The target is diadenosine tetraphosphate (Ap4A) hydrolase from Lactobacillaceae: MEKAACVFCQRKNIKIVLENELAVAFWDSHPVNKGHLLIIPKAHKVTYFDLSDAELLAINALSRQGKALIDQTFSPAGYNVGFNVGHYGGQTVMHCHCHLIPRYIDDDPHPAGGIRKLLPNGGEI

The starting design is a 64-residue minibinder: DDWEIVYLEVDGIEVQYIIIEKGGLYHVYAFEPNKVTVLKIILPPSELTEEKLKEIGRLAIKLN

The two are predicted to dock like this:
Amino acid sequence: MEKAACVFCQRKNIKIVLENELAVAFWDSHPVNKGHLLIIPKAHKVTYFDLSDAELLAINALSRQGKALIDQTFSPAGYNVGFNVGHYGGQTVMHCHCHLIPRYIDDDPHPAGGIRKLLPNGGEI
Amino acid sequence: DDWEIVYLEVDGIEVQYIIIEKGGLYHVYAFEPNKVTVLKIILPPSELTEEKLKEIGRLAIKLN
């Protein structure tokens, strides 16, 4: 299902980096680090939990291809991969999107913990 | 930090260029949509022109 009001359903505004049958990947317009890639289902699915198994596999395939492209271009030292789900999970566009975020040496002085640091006082301990 | 994405139409294909300024040189990475093969060229500032980017794009297309 596509929605005319959804910015990610408007394919004319997406500069496709990678594509397969059920998914597309494009550079985030507000990247947290260079090479920040978004990967979305072509159909309008709101959250990660709305994805079919086929859509999950399609998104995963593009995340691996995206890693290969980003490795050759930006040579990151690591990655964060994930979805924000719902308003209080930090989702702001209600078309499901996977974040592939390259990480670089010294982009965070205390990298341990990664995703656990989403909350104040969260982290490596 | 000093990086940008440029898009140019070359021979009917929209070629993508990631350009990273490092050490006084431009590291240019060119690729086609839906391809993971990347052509890397390093240029001095005087050579970073649209015409040179189109030339690089033609080479990137030829490699695929």
């Amino acid at each position: 299902m596509e929605k005319a009001a959804c910015v990610f359903c408007q394919r004319k505004n997406i500069k496709i980096v990678l594509e397969n049958e059920l998914a597309v990947a494009f550079w985030d317009s507000h990247p947290v680090n260079k090479g920040h890639l978004l990967i979305i289902p072509k159909a309008h699915k709101v959250t990660y939990f709305d994805l079919s198994d086929a859509e999950l596999l399609a998104i995963n395939a593009l995340s691996r291809q995206g890693k290969a492209l980003i490795d050759q271009t930006f040579s990151p030292a690591g990655y964060n991969v994930g979805f924000n789900v719902g308003h209080y999970g930090g989702q702001t566009v209600m078309h499901c999107h996977c974040h592939l975020i390259p990480r670089y040496i010294d982009d965070d002085p205390h990298p341990a913990g990664g995703i656990r640091k989403l909350l104040p006082n969260g982290g490596e301990i | 930090d000093d990086w940008e994405i440029v898009y140019l139409e070359v021979d009917g294909i929209e070629v993508q260029y990631i350009i990273i300024e490092k050490g006084g040189l431009y590291h240019v990475y060119a690729f086609e949509p839906n391809k993971v093969t990347v052509l890397k060229i390093i240029l001095p500032p005087s050579e970073l022109t649209e015409e040179k980017l189109k030339e690089i794009g033609r080479l990137a297309i030829k490699l695929n």

The site combines the target's loop and strand from K15 to L18, its strand residue W27, its loop residues P31 and K34, and a helical face bearing Q65, L69, Q72, T73 and F74. The binder meets this surface with three strands and a loop. All structures and outcomes here are computed, so each verdict comes from a modelled interface rather than an experiment. Each round mutates the best design so far, the working design, and is judged against it.

What happens when the binder takes E14M+I18Q+Y29A?

E14 forms a salt bridge with target K15, I18 lies against target W27, T73 and F74, and Y29 touches target T73. The combination is predicted to be strongly deleterious and is dropped. No reliable binding pose emerges, plausibly because a polar glutamine enters an aromatic patch while a charge pair and a ring disappear.

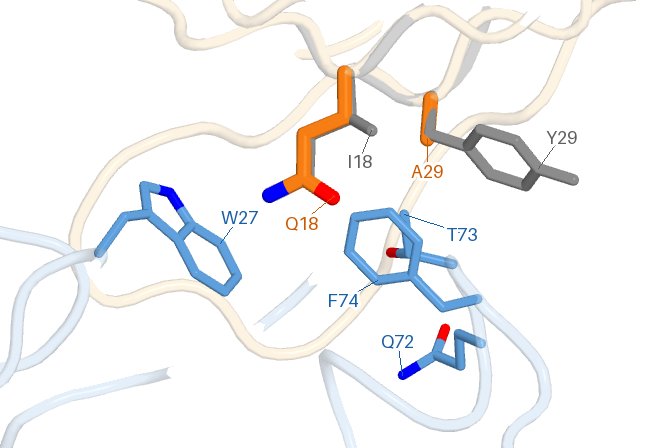
I18Q and Y29A are laid onto the earlier design's pose near target W27, Q72, T73 and F74, with old side chains gray, new ones orange and target residues blue. Each close-up shows one of several predicted models, with close polar atoms joined by dashes; the text goes by what most predictions agree on, which may be fewer bonds.

How does W3D+Y7E+Y29L fare?

Binder W3 rests on target P31, K34 and F74, Y7 on target K15, and Y29 on target T73. This round is also predicted to be strongly deleterious, and the binder cannot be placed with confidence. Although the new acids could pair with the target's lysines, that probably cannot repay the loss of three aromatic side chains.

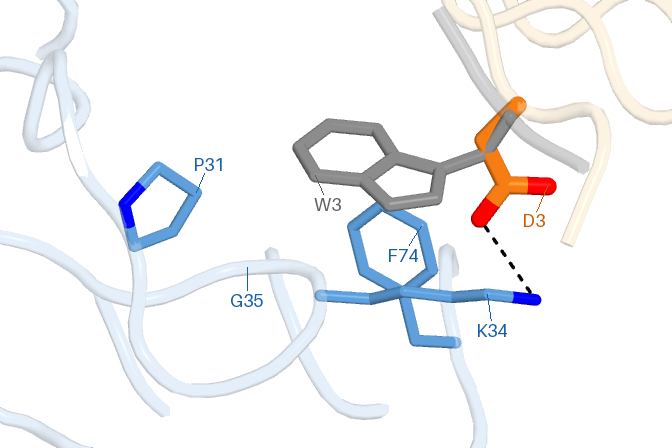
W3D is shown with target P31, K34 and F74.

What about Y7Q+Q16E+K35A?

Y7 touches target K15, Q16 hydrogen-bonds to target W27 and the I16 backbone, and K35 grazes target V17, L18 and L69. The mutations are predicted to be deleterious, so the starting design stays. The new pose is uncertain. One possible cause is that glutamate, unlike glutamine, cannot donate a side-chain hydrogen bond.

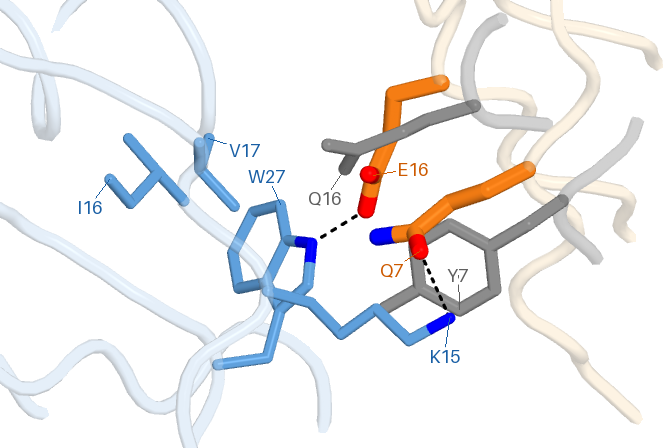
Q16E and Y7Q appear beside target K15, I16, V17 and W27.

What does Q16W+P33T+A60V do?

Q16 holds those same hydrogen bonds from the second strand, loop residue P33 brushes target I16 and V17, and helical A60 has no lasting contact. The set is predicted to be strongly beneficial and becomes the working design. W16 still bonds to the target's I16 backbone and spreads over its K15, I16, V17 and W27. T33 touches target I16 and also bonds to its backbone. Binder Y29 gains target Q72 and binder V36 gains target L69, although the E14 salt bridge goes. The broader packing probably outweighs that loss, but no mutation is tested alone.

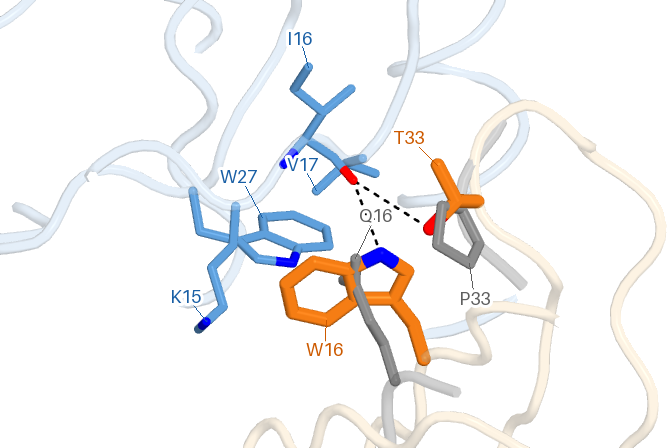
Q16W and P33T are shown with target K15, I16, V17 and W27.

Where does Y26K+T33P+V38P lead?

Y26 has no stable target partner, T33 bonds to target I16, and V38 leans on target Q72. Predicted to be strongly deleterious, the variant is discarded. It yields no dependable pose. Proline removes the T33 hydroxyl, and two prolines together may restrict the shape of the binder's loop.

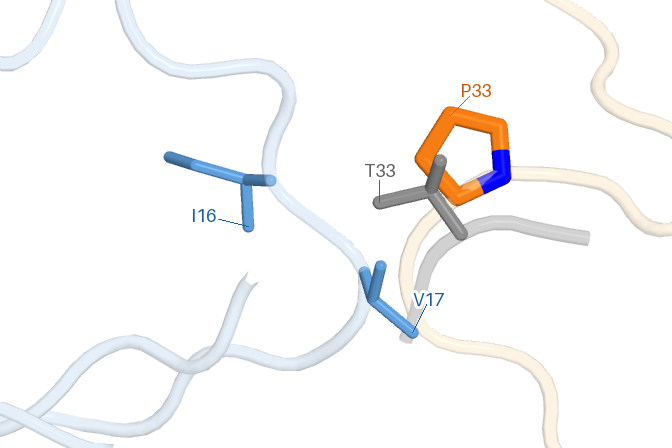
T33P appears beside target I16 and V17.

What comes of W3Y+E9K+N34G?

W3 now contacts target K34 and F74, while E9 makes no steady contact. Binder N34 pairs backbone to backbone with target V17, and both touches and hydrogen-bonds to target E19. The round is predicted to be beneficial, and all three mutations carry forward. Y3 keeps both partners, G34 keeps only the V17 bond, and binder F31 gains target V17. Glycine may let the loop settle more easily, though the credit cannot be divided.

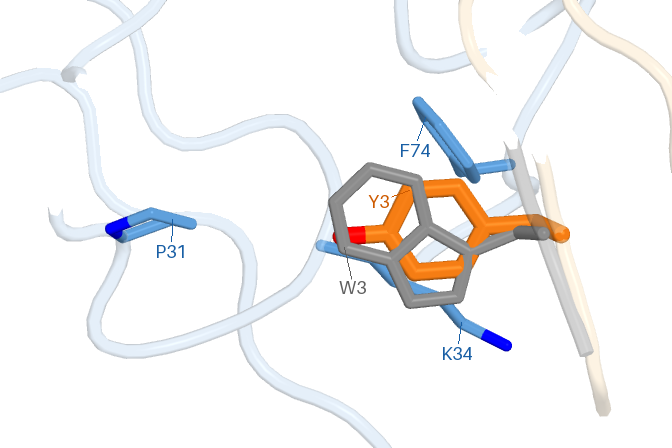
W3Y is drawn with target P31, K34 and F74.

How does the working design respond to I13K+Y26A+Y29N?

Only Y29 steadily engages the target, at Q72 and T73. The change is predicted to be neutral and is not adopted. N29 retains target T73. Binder F31 reaches target W27 and binder K40 bonds to the target's Q72 backbone, while binder I5 loses target F74. These shifts may cancel, suggesting that position 29 can manage without a ring.

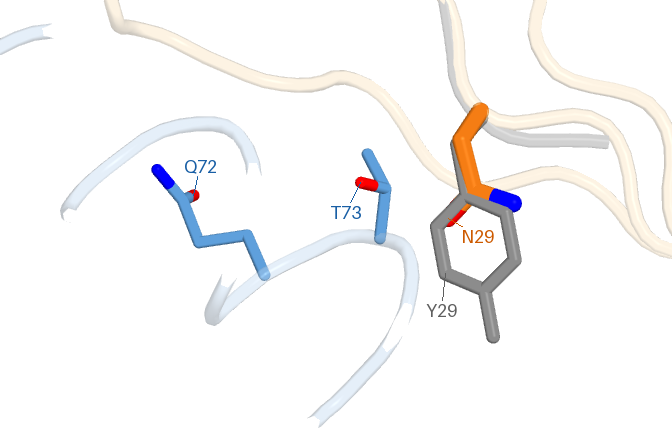
Y29N sits beside target Q72 and T73.

What is the effect of D1N+Y3F+V36N?

D1 grazes target K34, Y3 contacts target K34 and F74, and V36 packs against target Q65 and L69 while its backbone bonds to target Q72. The effect is predicted to be deleterious. N1 has no steady contact and F3 keeps both partners, but N36 only skims Q65 and Q72, and binder V38 loses target T73. A polar amide probably suits the surface around L69 poorly.

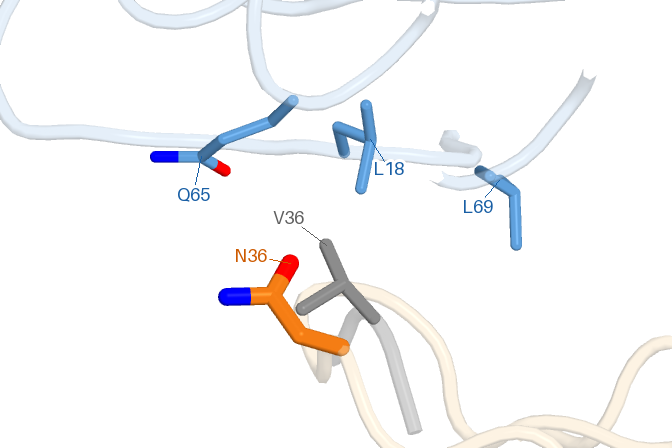
V36N is shown with target L18, Q65 and L69.

And Y29Q+T33K+V36N?

Y29 and V36 rest on the target's helix, while T33 touches target I16 and V17 and bonds to the I16 backbone. Together the replacements are predicted to be strongly deleterious. With no trustworthy pose, the reason is a guess: the binder may lose support on both sides of the site at once.

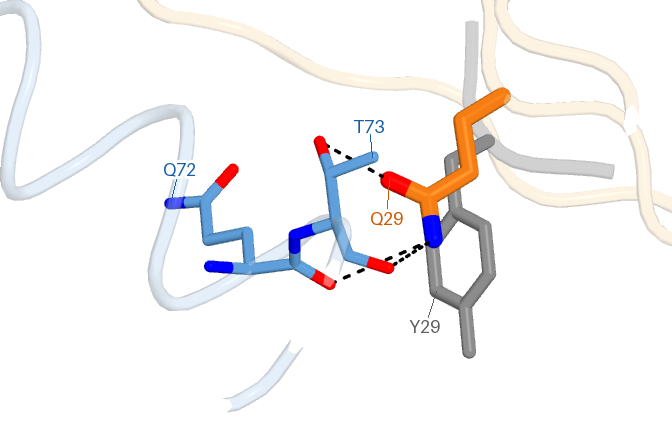
Y29Q appears with target Q72 and T73.

What follows from I18T+F31I+K35E?

I18 covers target W27, T73 and F74, F31 covers target V17 and L69, and K35 lightly meets target L18 and L69. This set is predicted to be strongly deleterious, and the binder's placement becomes uncertain. Smaller side chains at 18 and 31 may leave the hydrophobic middle of the interface underfilled.

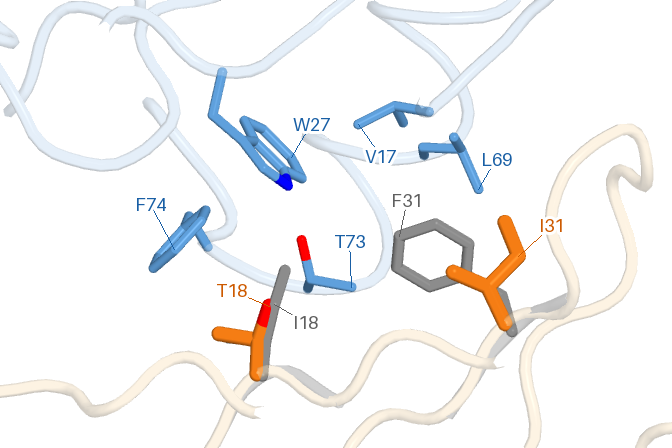
I18T and F31I are laid onto the earlier pose near target V17, W27, L69, T73 and F74.

How does W16Q+Y17F+Y29H turn out?

W16 spans target K15, I16, V17 and W27, Y17 has no regular partner, and Y29 meets target Q72 and T73. The result is predicted to be deleterious. Q16 recovers its original hydrogen bonds and the E14 salt bridge returns, but H29 keeps only T73 and binder T33 loses its hydrogen bond. The restored polar contacts seem a poor substitute for tryptophan's broad surface.

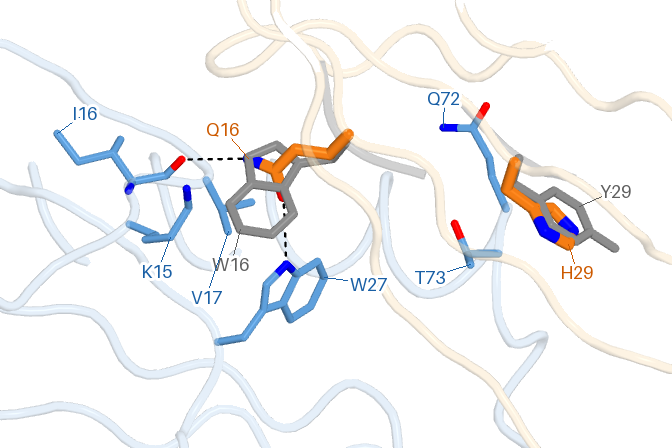
W16Q and Y29H are shown with target K15, I16, V17, W27, Q72 and T73.

What happens with D1G+Y3Q+Y29F?

D1 brushes target K34, Y3 lies on target K34 and F74, and Y29 on target Q72 and T73. The trio is predicted to be strongly deleterious. G1 has no steady contact, yet Q3 and F29 keep their predecessors' partners, so the contacts do not explain so large a drop.

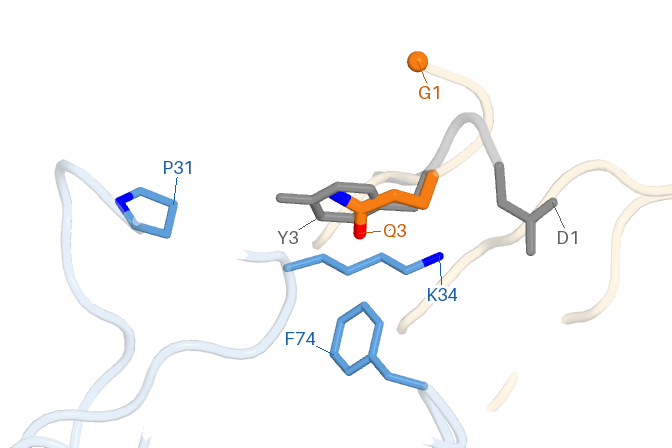
Y3Q and D1G appear near target P31, K34 and F74.

What does W16N+Y29H+E47K bring?

W16 covers target K15 to V17 and W27, Y29 touches target Q72 and T73, and E47 has no lasting contact. These mutations are predicted to be deleterious. N16 loses steady contact altogether, H29 keeps only T73, and binder I5, T33 and V38 each lose an interaction. Asparagine is probably too short to reach across the space tryptophan fills.

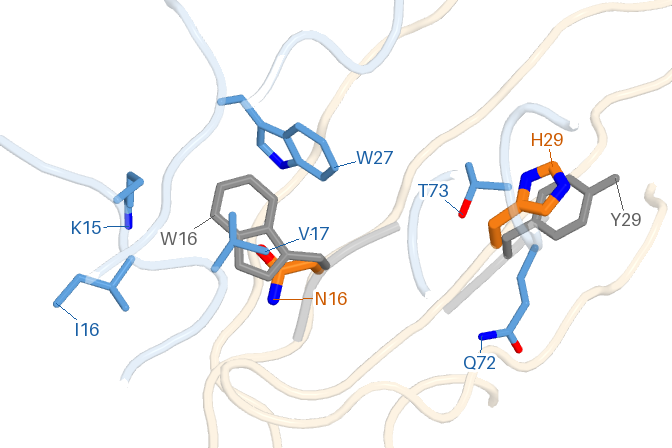
W16N and Y29H are drawn with target K15, I16, V17, W27, Q72 and T73.

How about I13K+W16F+Y29N?

I13 has no stable partner, Y29 meets the target's helix, and W16 combines its packing with a bond to the target's I16 backbone. The variant is predicted to be deleterious. F16 touches the same residues but lacks that bond, and N29 retains target T73. Since I13K+Y29N also appears in the neutral round, suspicion falls on phenylalanine, which is smaller than tryptophan and has no ring NH to donate.

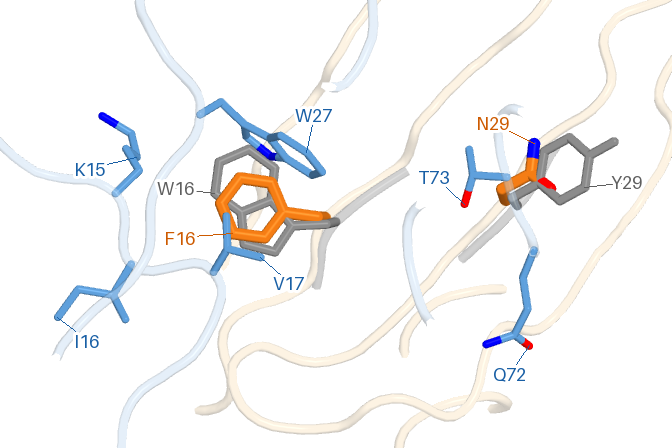
W16F and Y29N appear with target K15, I16, V17, W27, Q72 and T73.

Where does W16S+I18N+V38A leave the design?

W16 and I18 share target W27 and reach target K15 and F74 respectively, while V38 rests on target Q72 and T73. The round is predicted to be strongly deleterious, with no convincing pose. Trading all three for small or polar residues likely strips away too much hydrophobic surface.

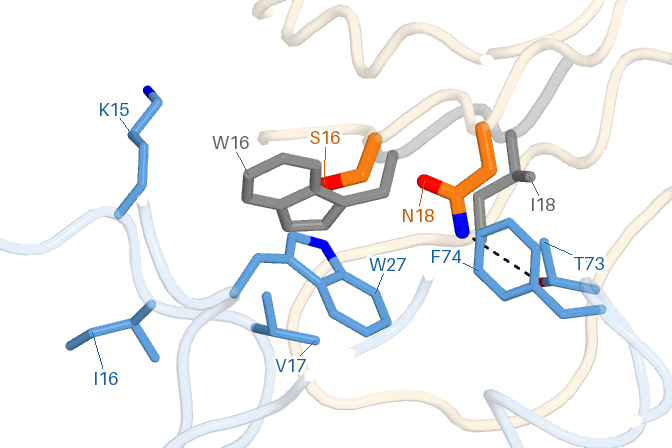
I18N and W16S are shown with target K15, I16, V17, W27, T73 and F74.

What results from D1E+T33M+V36E?

D1 skims target K34, T33 bonds to the target's I16 backbone, and V36 touches target Q65 and L69. The combination is predicted to be deleterious. E1 gains a salt bridge with K34, but M33 packs without the hydrogen bond and E36 loses L69. A charge pair at the chain's end apparently cannot offset those losses in the loop.

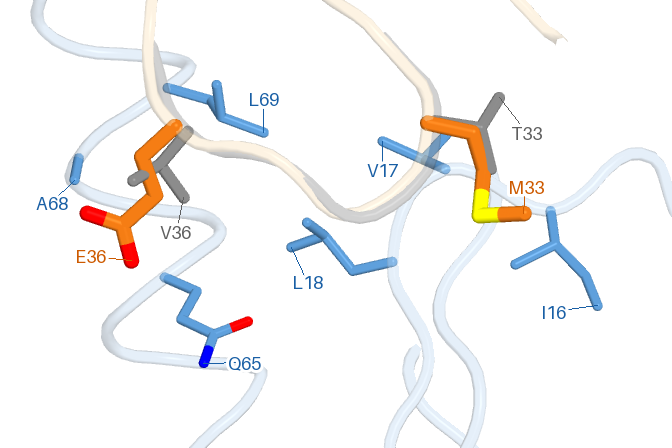
V36E and T33M appear near target I16, V17, Q65 and L69.

How does Y29H+V36P+N64Q compare?

Y29 contacts target Q72 and T73, V36 engages target Q65, L69 and Q72, and terminal N64 has no steady contact. The change is predicted to be deleterious. H29 keeps only T73, and P36 merely grazes Q72. Proline has no backbone NH and constrains the loop, which may explain the lost backbone bond and packing.

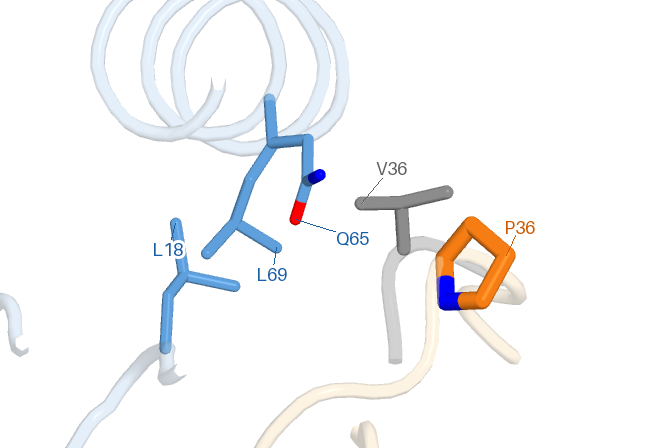
V36P is drawn with target L18, Q65 and L69.

What if the binder carries D1W+G34L+V38S?

D1 lightly meets target K34, binder G34 pairs with the target's V17 backbone, and V38 lies on target Q72 and T73. This is predicted to be strongly deleterious. W1 packs against target K34, L34 adds target L18 and E19, and S38 hydrogen-bonds to Q72. However, binder T33 loses its bond to target I16, and binder V36 loses target L69. The new contacts may come at the expense of the loop's overall fit.

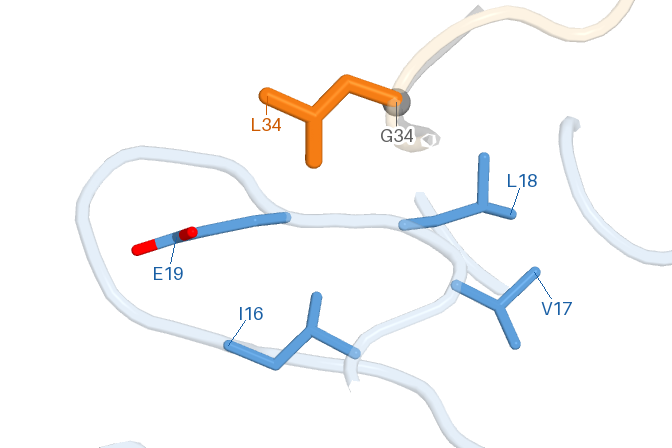
G34L is shown with target I16, V17, L18 and E19.

What does D2P+Y7F+L59E do?

Y7 rests against target K15, while neither D2 nor L59 steadily touches the target. The set is predicted to be beneficial and is carried forward. F7 keeps K15, P2 and E59 gain no partners, and binder T33 loses target V17. The contacts do not account for the improvement.

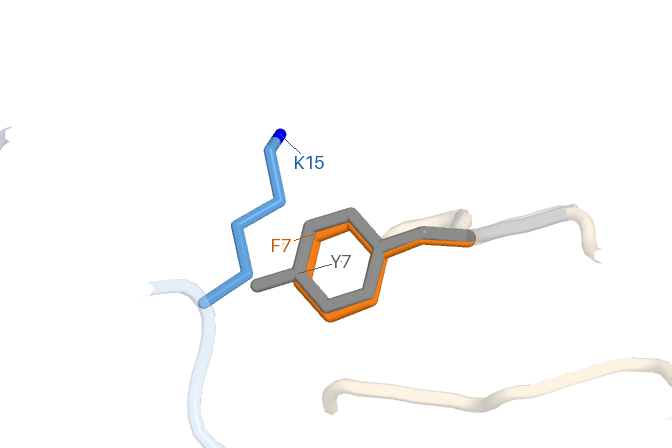
Y7F appears beside target K15.

The best design carries D2P+W3Y+Y7F+E9K+Q16W+P33T+N34G+L59E+A60V, has a confidently modelled interface, and is predicted to be far better than the start: DPYEIVFLKVDGIEVWYIIIEKGGLYHVYAFETGKVTVLKIILPPSELTEEKLKEIGREVIKLN

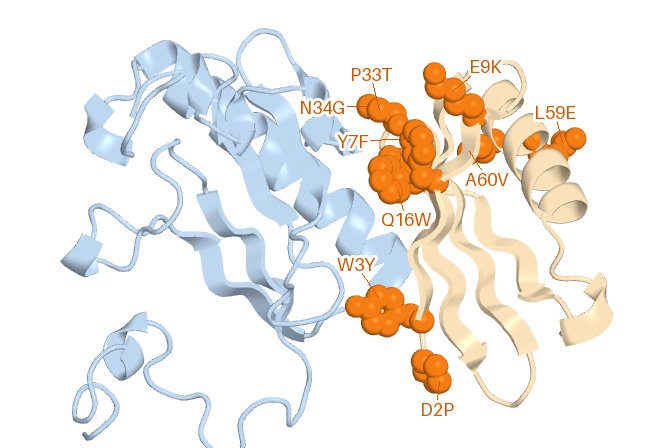
The final complex shows the target in pale blue and the binder in pale orange, with side chains that differ from the start as orange spheres.

What, then, does this target want from a binder?

The predictions favor a broad hydrophobic face, held in register by hydrogen bonds to the target's backbone. Tryptophan at binder position 16 supplies both, covering target K15 to V17 and W27 while bonding to I16. Beside it, binder I5, I18 and I20 gather around target F74, and binder F31 bridges target V17 and L69. The favored designs also keep aromatic rings at position 3, against target K34 and F74, and at position 7, against target K15. Position 29 appears more tolerant, accepting asparagine in one combination.

In the binder's loop, the predictions favor threonine at 33 against target I16, glycine at 34 pairing with target V17, and valines at 36 and 38 on the target's helix. They disfavor sets that shrink position 16, make 18 or 36 polar, put proline at 36 or 38, or gain peripheral contacts while losing loop packing. Because every round changes three residues, the preferences that recur across rounds, at 16, 18 and 36, are the best supported.